# Reshaping a nanobody against a Nitriliruptor sigma factor

The target is a sigma factor from Nitriliruptor, or possibly one domain of it. Sigma factors direct bacterial RNA polymerase to promoters.

Target sequence: MSRQEDRNDELLIAVGAGDHQALTILYGHVAGIVYANILRALHDGSRADTVTEEAFFEVWRRASRFDPSRTPAVIWILDLAHQLAAEHNRYDDARAAARPQGPGGGPQEPDDGPKEPGDGRRTTSASV

The binder is a nanobody of 112 residues, which starts as: EVQLVESGGGLVQAGGSLRLSCVASGITISGRNMAWYRQPPGNERDWVATILPDGTYYADSVKGRFTVSRDNAKNTLYLQMNSLEPEDTATYYCWDLDSRIWGQGTLVTVSS

The site is mostly helical. It includes the target's hydrophobic Val74, Ile75 and Leu78, its polar Asn37, Arg40 and His82, and a loop running from Pro68 to Pro72. Residues are numbered sequentially along each chain, without an antibody numbering scheme.

None of these nanobodies has been made or assayed, so every structure and binding effect is a prediction. Each variant is built from, and compared with, the best design so far, called the reference.

## L97F

Leu97, in the binder's CDR3 loop, rests against the target's His82. What happens when it becomes phenylalanine?

Predicted binding is improved, and L97F joins the reference. Phe97 keeps His82 and also reaches the target's Ile75, Leu78 and Asp79. The binder shifts, and its Arg45 gains a backbone hydrogen bond with target Arg70. The broad ring probably covers this partly hydrophobic helix face better than leucine does.

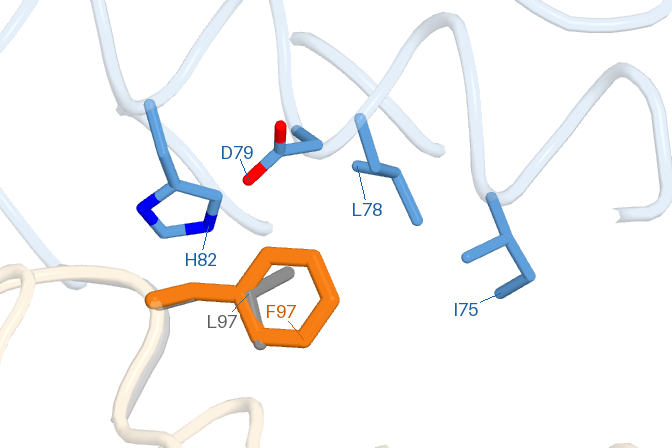
L97F, with the old side chain in gray, the new one in orange, and target Ile75, Leu78, Asp79 and His82 in blue. Throughout, dashed lines are the polar contacts of just the one model drawn; a bond that most other predictions lack is treated as absent in the text.

## L52W

In CDR2, Leu52 touches the target's Leu78. How does the much larger tryptophan fare here?

Predicted affinity falls, so Leu52 stays. Trp52 adds contacts with target Ile33 and Ile75, but the binder also moves. Making room for the bulky ring may compromise the fit elsewhere.

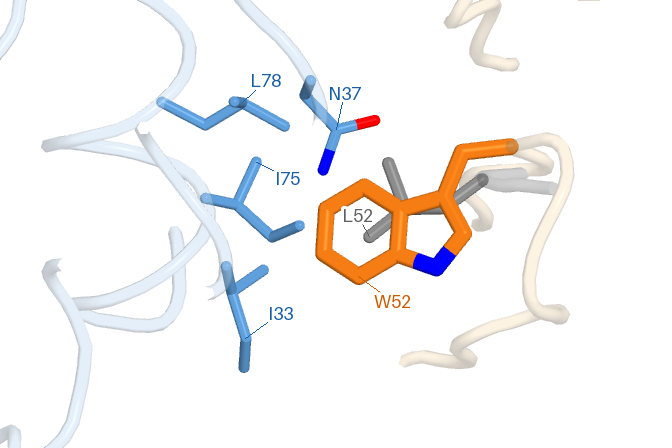
L52W beside target Ile33, Asn37, Ile75 and Leu78.

## N33T

The binder's Asn33, in CDR1, forms hydrogen bonds with target Asn37 and His82. What does threonine do in its place?

The modelled interaction gets stronger, and N33T is carried forward. In an adjusted pose, Thr33 keeps the bond to Asn37 and gives up the one to His82. A compact, less flexible side chain may supply the useful hydrogen bond at a lower cost in lost motion.

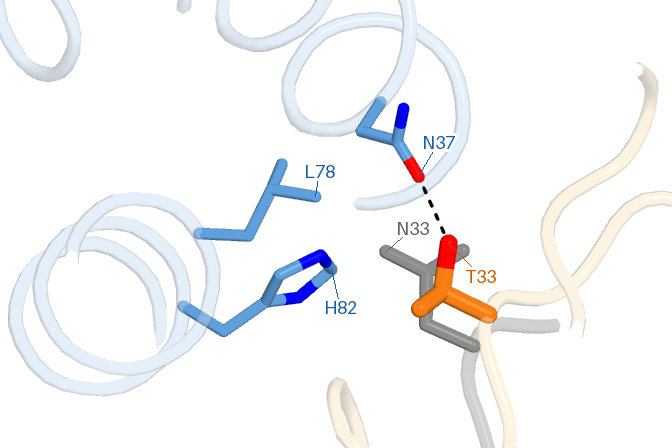
N33T with target Asn37, Leu78 and His82.

## R100L

Arg100 in CDR3 makes a salt bridge with target Asp79 and lies against Gln83. What follows from a change to leucine?

Predicted affinity is much lower, and the change is dropped. The binder repositions, with Leu100 against target His82 and Ala86 and the salt bridge gone. An uncharged, oily side chain may be a poor match for these largely polar surroundings.

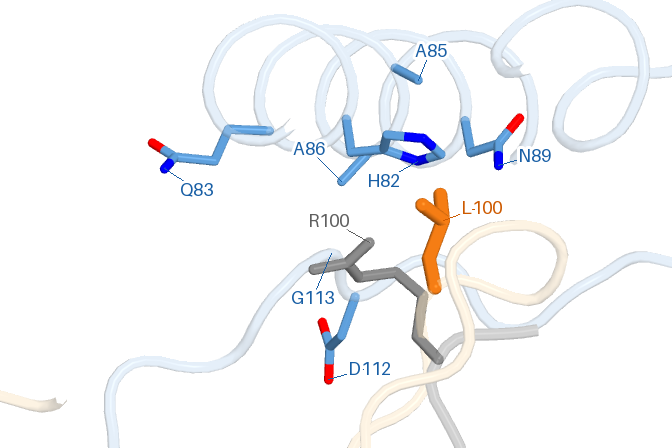
R100L among target residues including His82, Gln83, Ala85 and Ala86.

## T33G

The binder's Thr33 hydrogen-bonds to target Asn37. What if glycine removes the side chain altogether?

Predicted binding is reduced, and the reference keeps threonine. Gly33 makes no lasting contact with the target, and the binder's Phe97 loses touch with target Leu78. This suggests that the hydrogen bond both contributes directly and steadies nearby packing.

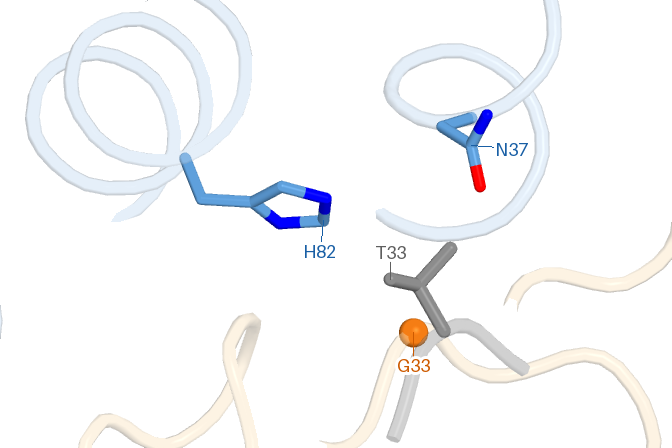
T33G next to target Asn37 and His82.

## Y57I

Tyr57 in CDR2 lies across the target's Glu5, Val74 and Ile75. How does isoleucine compare?

The change is predicted to be tolerated, with no clear gain, so Tyr57 remains. The binder shifts, and Ile57 only grazes Val74 and Ile75. Its hydrophobic character may suit those neighbors, though the contacts do not explain why lighter packing costs so little.

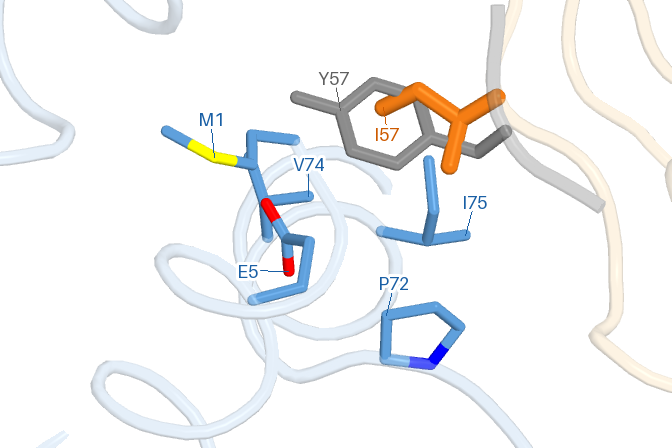
Y57I with target Met1, Glu5, Pro72, Val74 and Ile75.

## Y57Q

What if the binder's Tyr57, with its contacts to target Glu5, Val74 and Ile75, becomes glutamine instead?

Predicted affinity falls sharply, and tyrosine is retained. Gln57 merely brushes those residues. As the pose changes, binder Asp98 parts from target Ala41, and binder Trp102 from target Pro114. A polar amide is probably a poor partner for valine and isoleucine, whose side chains cannot replace its hydrogen bonds to water.

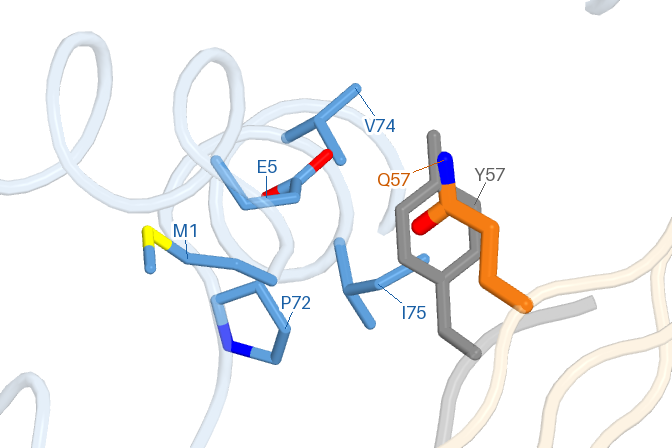
Y57Q near target Met1, Glu5, Pro72, Val74 and Ile75.

## F97I

The binder's Phe97 spans target Ile75, Leu78, Asp79 and His82. What is the effect of exchanging its ring for isoleucine?

The modelled interaction gets weaker, so Phe97 stays. In a shifted pose, Ile97 meets Leu78, Asp79 and His82 but misses Ile75. It is still hydrophobic, but seems to lack the reach and flat surface of the ring.

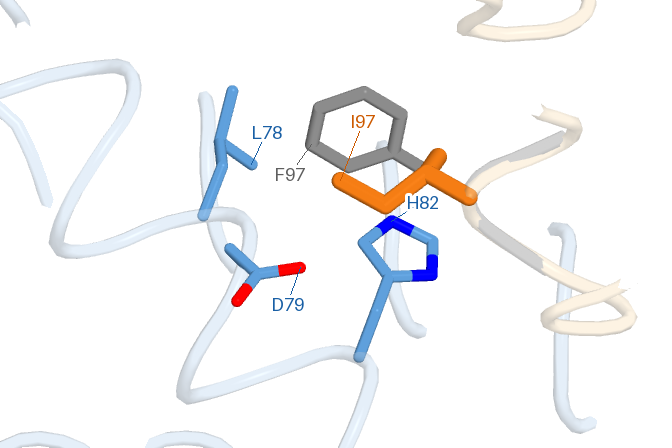
F97I with target Leu78, Asp79 and His82, the old binder laid onto the new pose.

## F97H

Histidine offers a smaller, more polar ring. How does it perform where the binder's Phe97 meets target Ile75, Leu78, Asp79 and His82?

This change is predicted to be very damaging and is set aside. His97 keeps Asp79 and His82 but loses the hydrophobic Ile75 and Leu78. The binder moves, and its Trp102 leaves target Pro114. A ring here apparently needs to be nonpolar.

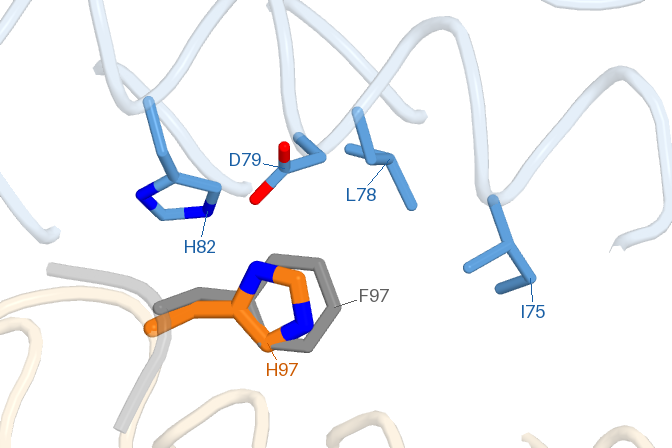
F97H beside target Ile75, Leu78, Asp79 and His82.

## R100Y

The binder's Arg100 pairs with target Asp79 and touches Gln83. What does tyrosine bring to this position?

Predicted binding is greatly reduced, leaving the reference as it is. Tyr100 sits against target His82 and Gln83. Binder Lys63 gains a salt bridge to target Glu5, while binder Phe97 loses target Leu78. Having no charge at position 100, together with the disturbed packing, may outweigh the new pairing.

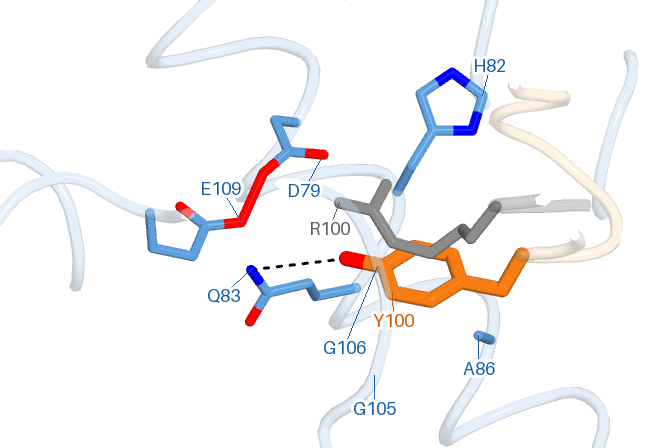
R100Y among target residues including Asp79, His82, Gln83 and Ala86.

## R100A

Alanine trims the binder's Arg100 to a methyl group, where arginine reaches target Asp79 and Gln83. How does the complex respond?

The modelled interaction gets far weaker, and alanine is not kept. Ala100 has no consistent target partner, the pose shifts, and binder Trp102 loses target Pro114. Small, medium and large uncharged residues have now all fared badly here, which suggests that size is not the main issue.

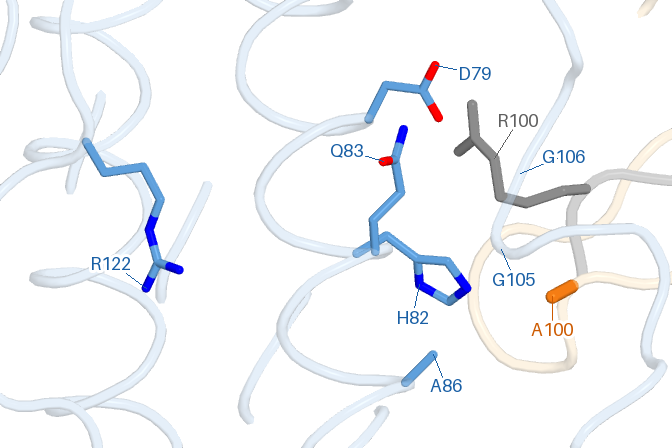
R100A with target residues including Asp79, His82, Gln83 and Ala86.

## Y57L

Back in CDR2, Tyr57 covers target Glu5, Val74 and Ile75. What does a change to leucine do?

Predicted affinity is lower, so tyrosine stays. With the binder repositioned, Leu57 contacts target Met1, Glu5 and Ile75 but not Val74. Side-chain shape may matter, although the contacts do not clearly explain why leucine does worse than its isomer isoleucine.

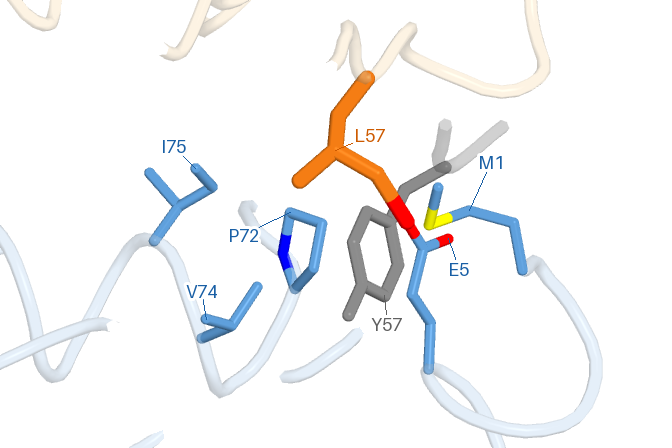
Y57L alongside target Met1, Glu5, Pro72, Val74 and Ile75.

## Y57M

Methionine is hydrophobic, unbranched and flexible. What happens when it takes the place of binder Tyr57 against target Glu5, Val74 and Ile75?

Predicted binding is essentially unchanged, and the reference keeps Tyr57. Met57 holds the same partners and adds target Pro72, while a shift brings binder Arg45 and Trp102 against target Pro117. The pliable chain probably follows this surface about as well as the ring does.

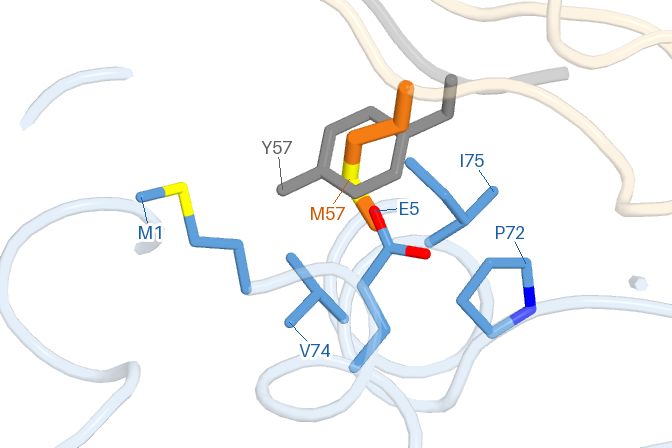
Y57M with target Met1, Glu5, Pro72, Val74 and Ile75.

## F97W

The binder's Phe97 rests on target Ile75, Leu78, Asp79 and His82. How does tryptophan's double ring fare there?

Predicted affinity drops steeply, and Phe97 is retained. Trp97 touches the same residues, and binder Arg100 even gains target Ala86, so the contacts do not account for the loss. The larger ring may fit with more strain.

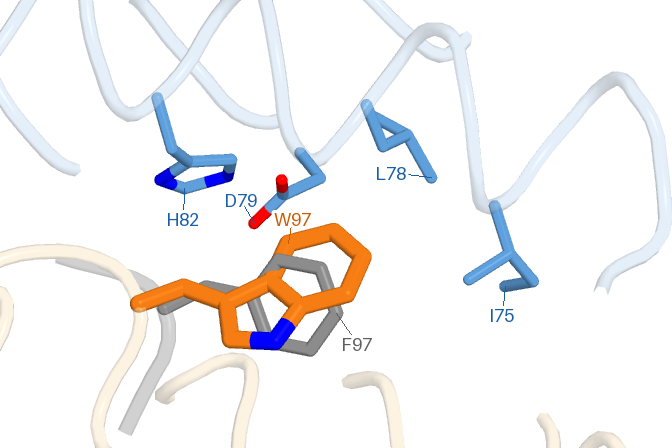
F97W against target Ile75, Leu78, Asp79 and His82.

## F97R

The target residues around binder Phe97 include the acidic Asp79 as well as Ile75, Leu78 and His82. What comes of placing arginine among them?

The change is predicted to be severely damaging and is discarded. No reliable bound arrangement emerges, so Arg97 cannot be assigned contacts. The cost of burying a charge beside Ile75 and Leu78 is a plausible cause.

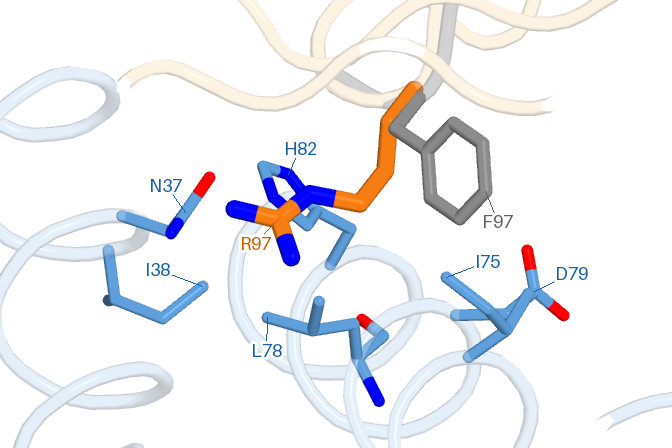
F97R laid onto the earlier design's pose, with target Asn37, Ile38, Ile75, Leu78, Asp79 and His82.

## R100D

Aspartate reverses the charge of binder Arg100, which bridges to target Asp79 and touches Gln83. What does the reversal do?

Predicted affinity rises, and R100D enters the reference. The binder settles differently, with Asp100 against target His82. Binder Tyr57 gains target Pro72, binder Trp95 gains His82, and binder Phe97 trades target Asp79 for Asn37. The binder's Arg45 and Trp102 lose their links to target Arg70 and Pro114, respectively.

The salt bridge to Asp79 is therefore dispensable in the model. Perhaps a charged residue suits this polar spot, and a short acidic one favors a pose with better packing elsewhere.

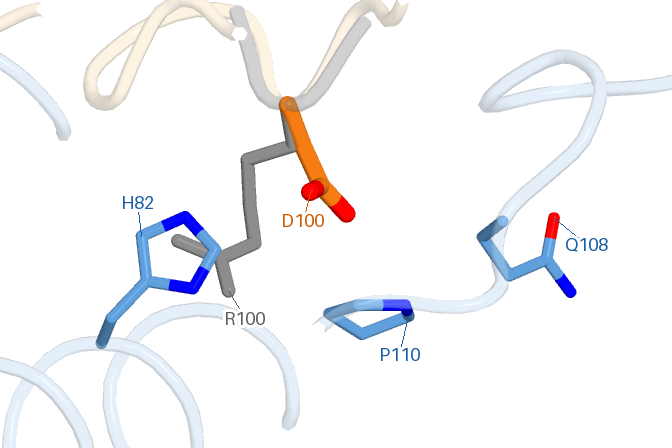
R100D with target His82, Gln108 and Pro110, the old binder laid onto the new pose.

## W95L

In the new reference, Trp95 of CDR3 leans on target His82. What happens with leucine in its place?

Predicted binding is strongly reduced, so Trp95 stays. Leu95 finds no stable contact with the target, and the binder shifts. Its Tyr57 loses target Pro72, and its Phe97 loses target Asn37 and Ile38. The large ring likely helps hold the wider interface in position.

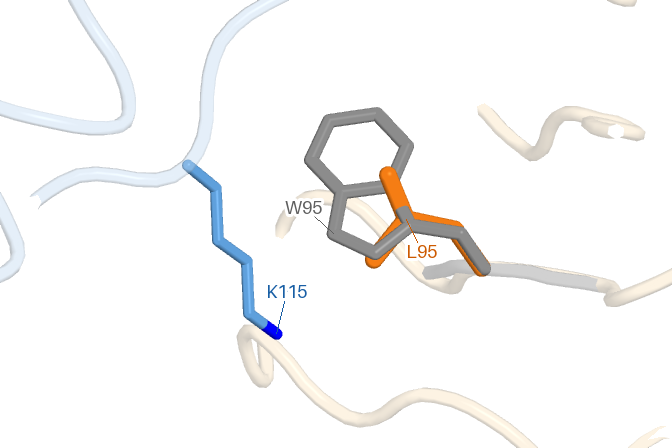
W95L with target Lys115, the old binder laid onto the new pose.

## The final design: N33T/L97F/R100D

The best design overall carries N33T/L97F/R100D. Its predicted binding is much improved over the start, and its interface is modelled with confidence.

Final sequence: EVQLVESGGGLVQAGGSLRLSCVASGITISGRTMAWYRQPPGNERDWVATILPDGTYYADSVKGRFTVSRDNAKNTLYLQMNSLEPEDTATYYCWDFDSDIWGQGTLVTVSS

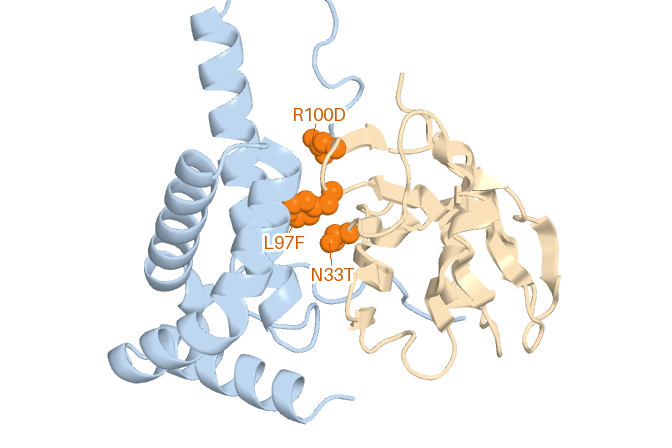
The whole final complex, with the target in pale blue, the binder in pale orange and the side chains changed by N33T/L97F/R100D as orange spheres.

## What this target wants from a binder

The predictions favor a nonpolar ring of moderate size at binder position 97. Phenylalanine ends up against target Asn37, Ile38, Leu78 and His82, with a backbone hydrogen bond to His82. Leucine and isoleucine do less well, and histidine, tryptophan and arginine are best avoided.

Elsewhere in CDR3, the models favor tryptophan over leucine at 95, and aspartate at 100, both touching target His82. Arginine is second best at 100, well ahead of the uncharged leucine, tyrosine and alanine. In CDR1, position 33 is best served by a compact hydrogen-bonding partner for target Asn37, with threonine preferred to asparagine or glycine.

CDR2 covers the target's Val74, Ile75 and Leu78. Here the predictions favor leucine over bulky tryptophan at 52, and tyrosine, methionine or isoleucine at 57, where leucine is poorer and polar glutamine much poorer.

Binder Trp47 and Thr50 also rest on target Ile75, and binder Asp98 forms a salt bridge with target Arg40, though no variant tests these positions. Across the site, the predictions reward suitable shape and polarity more reliably than extra contacts.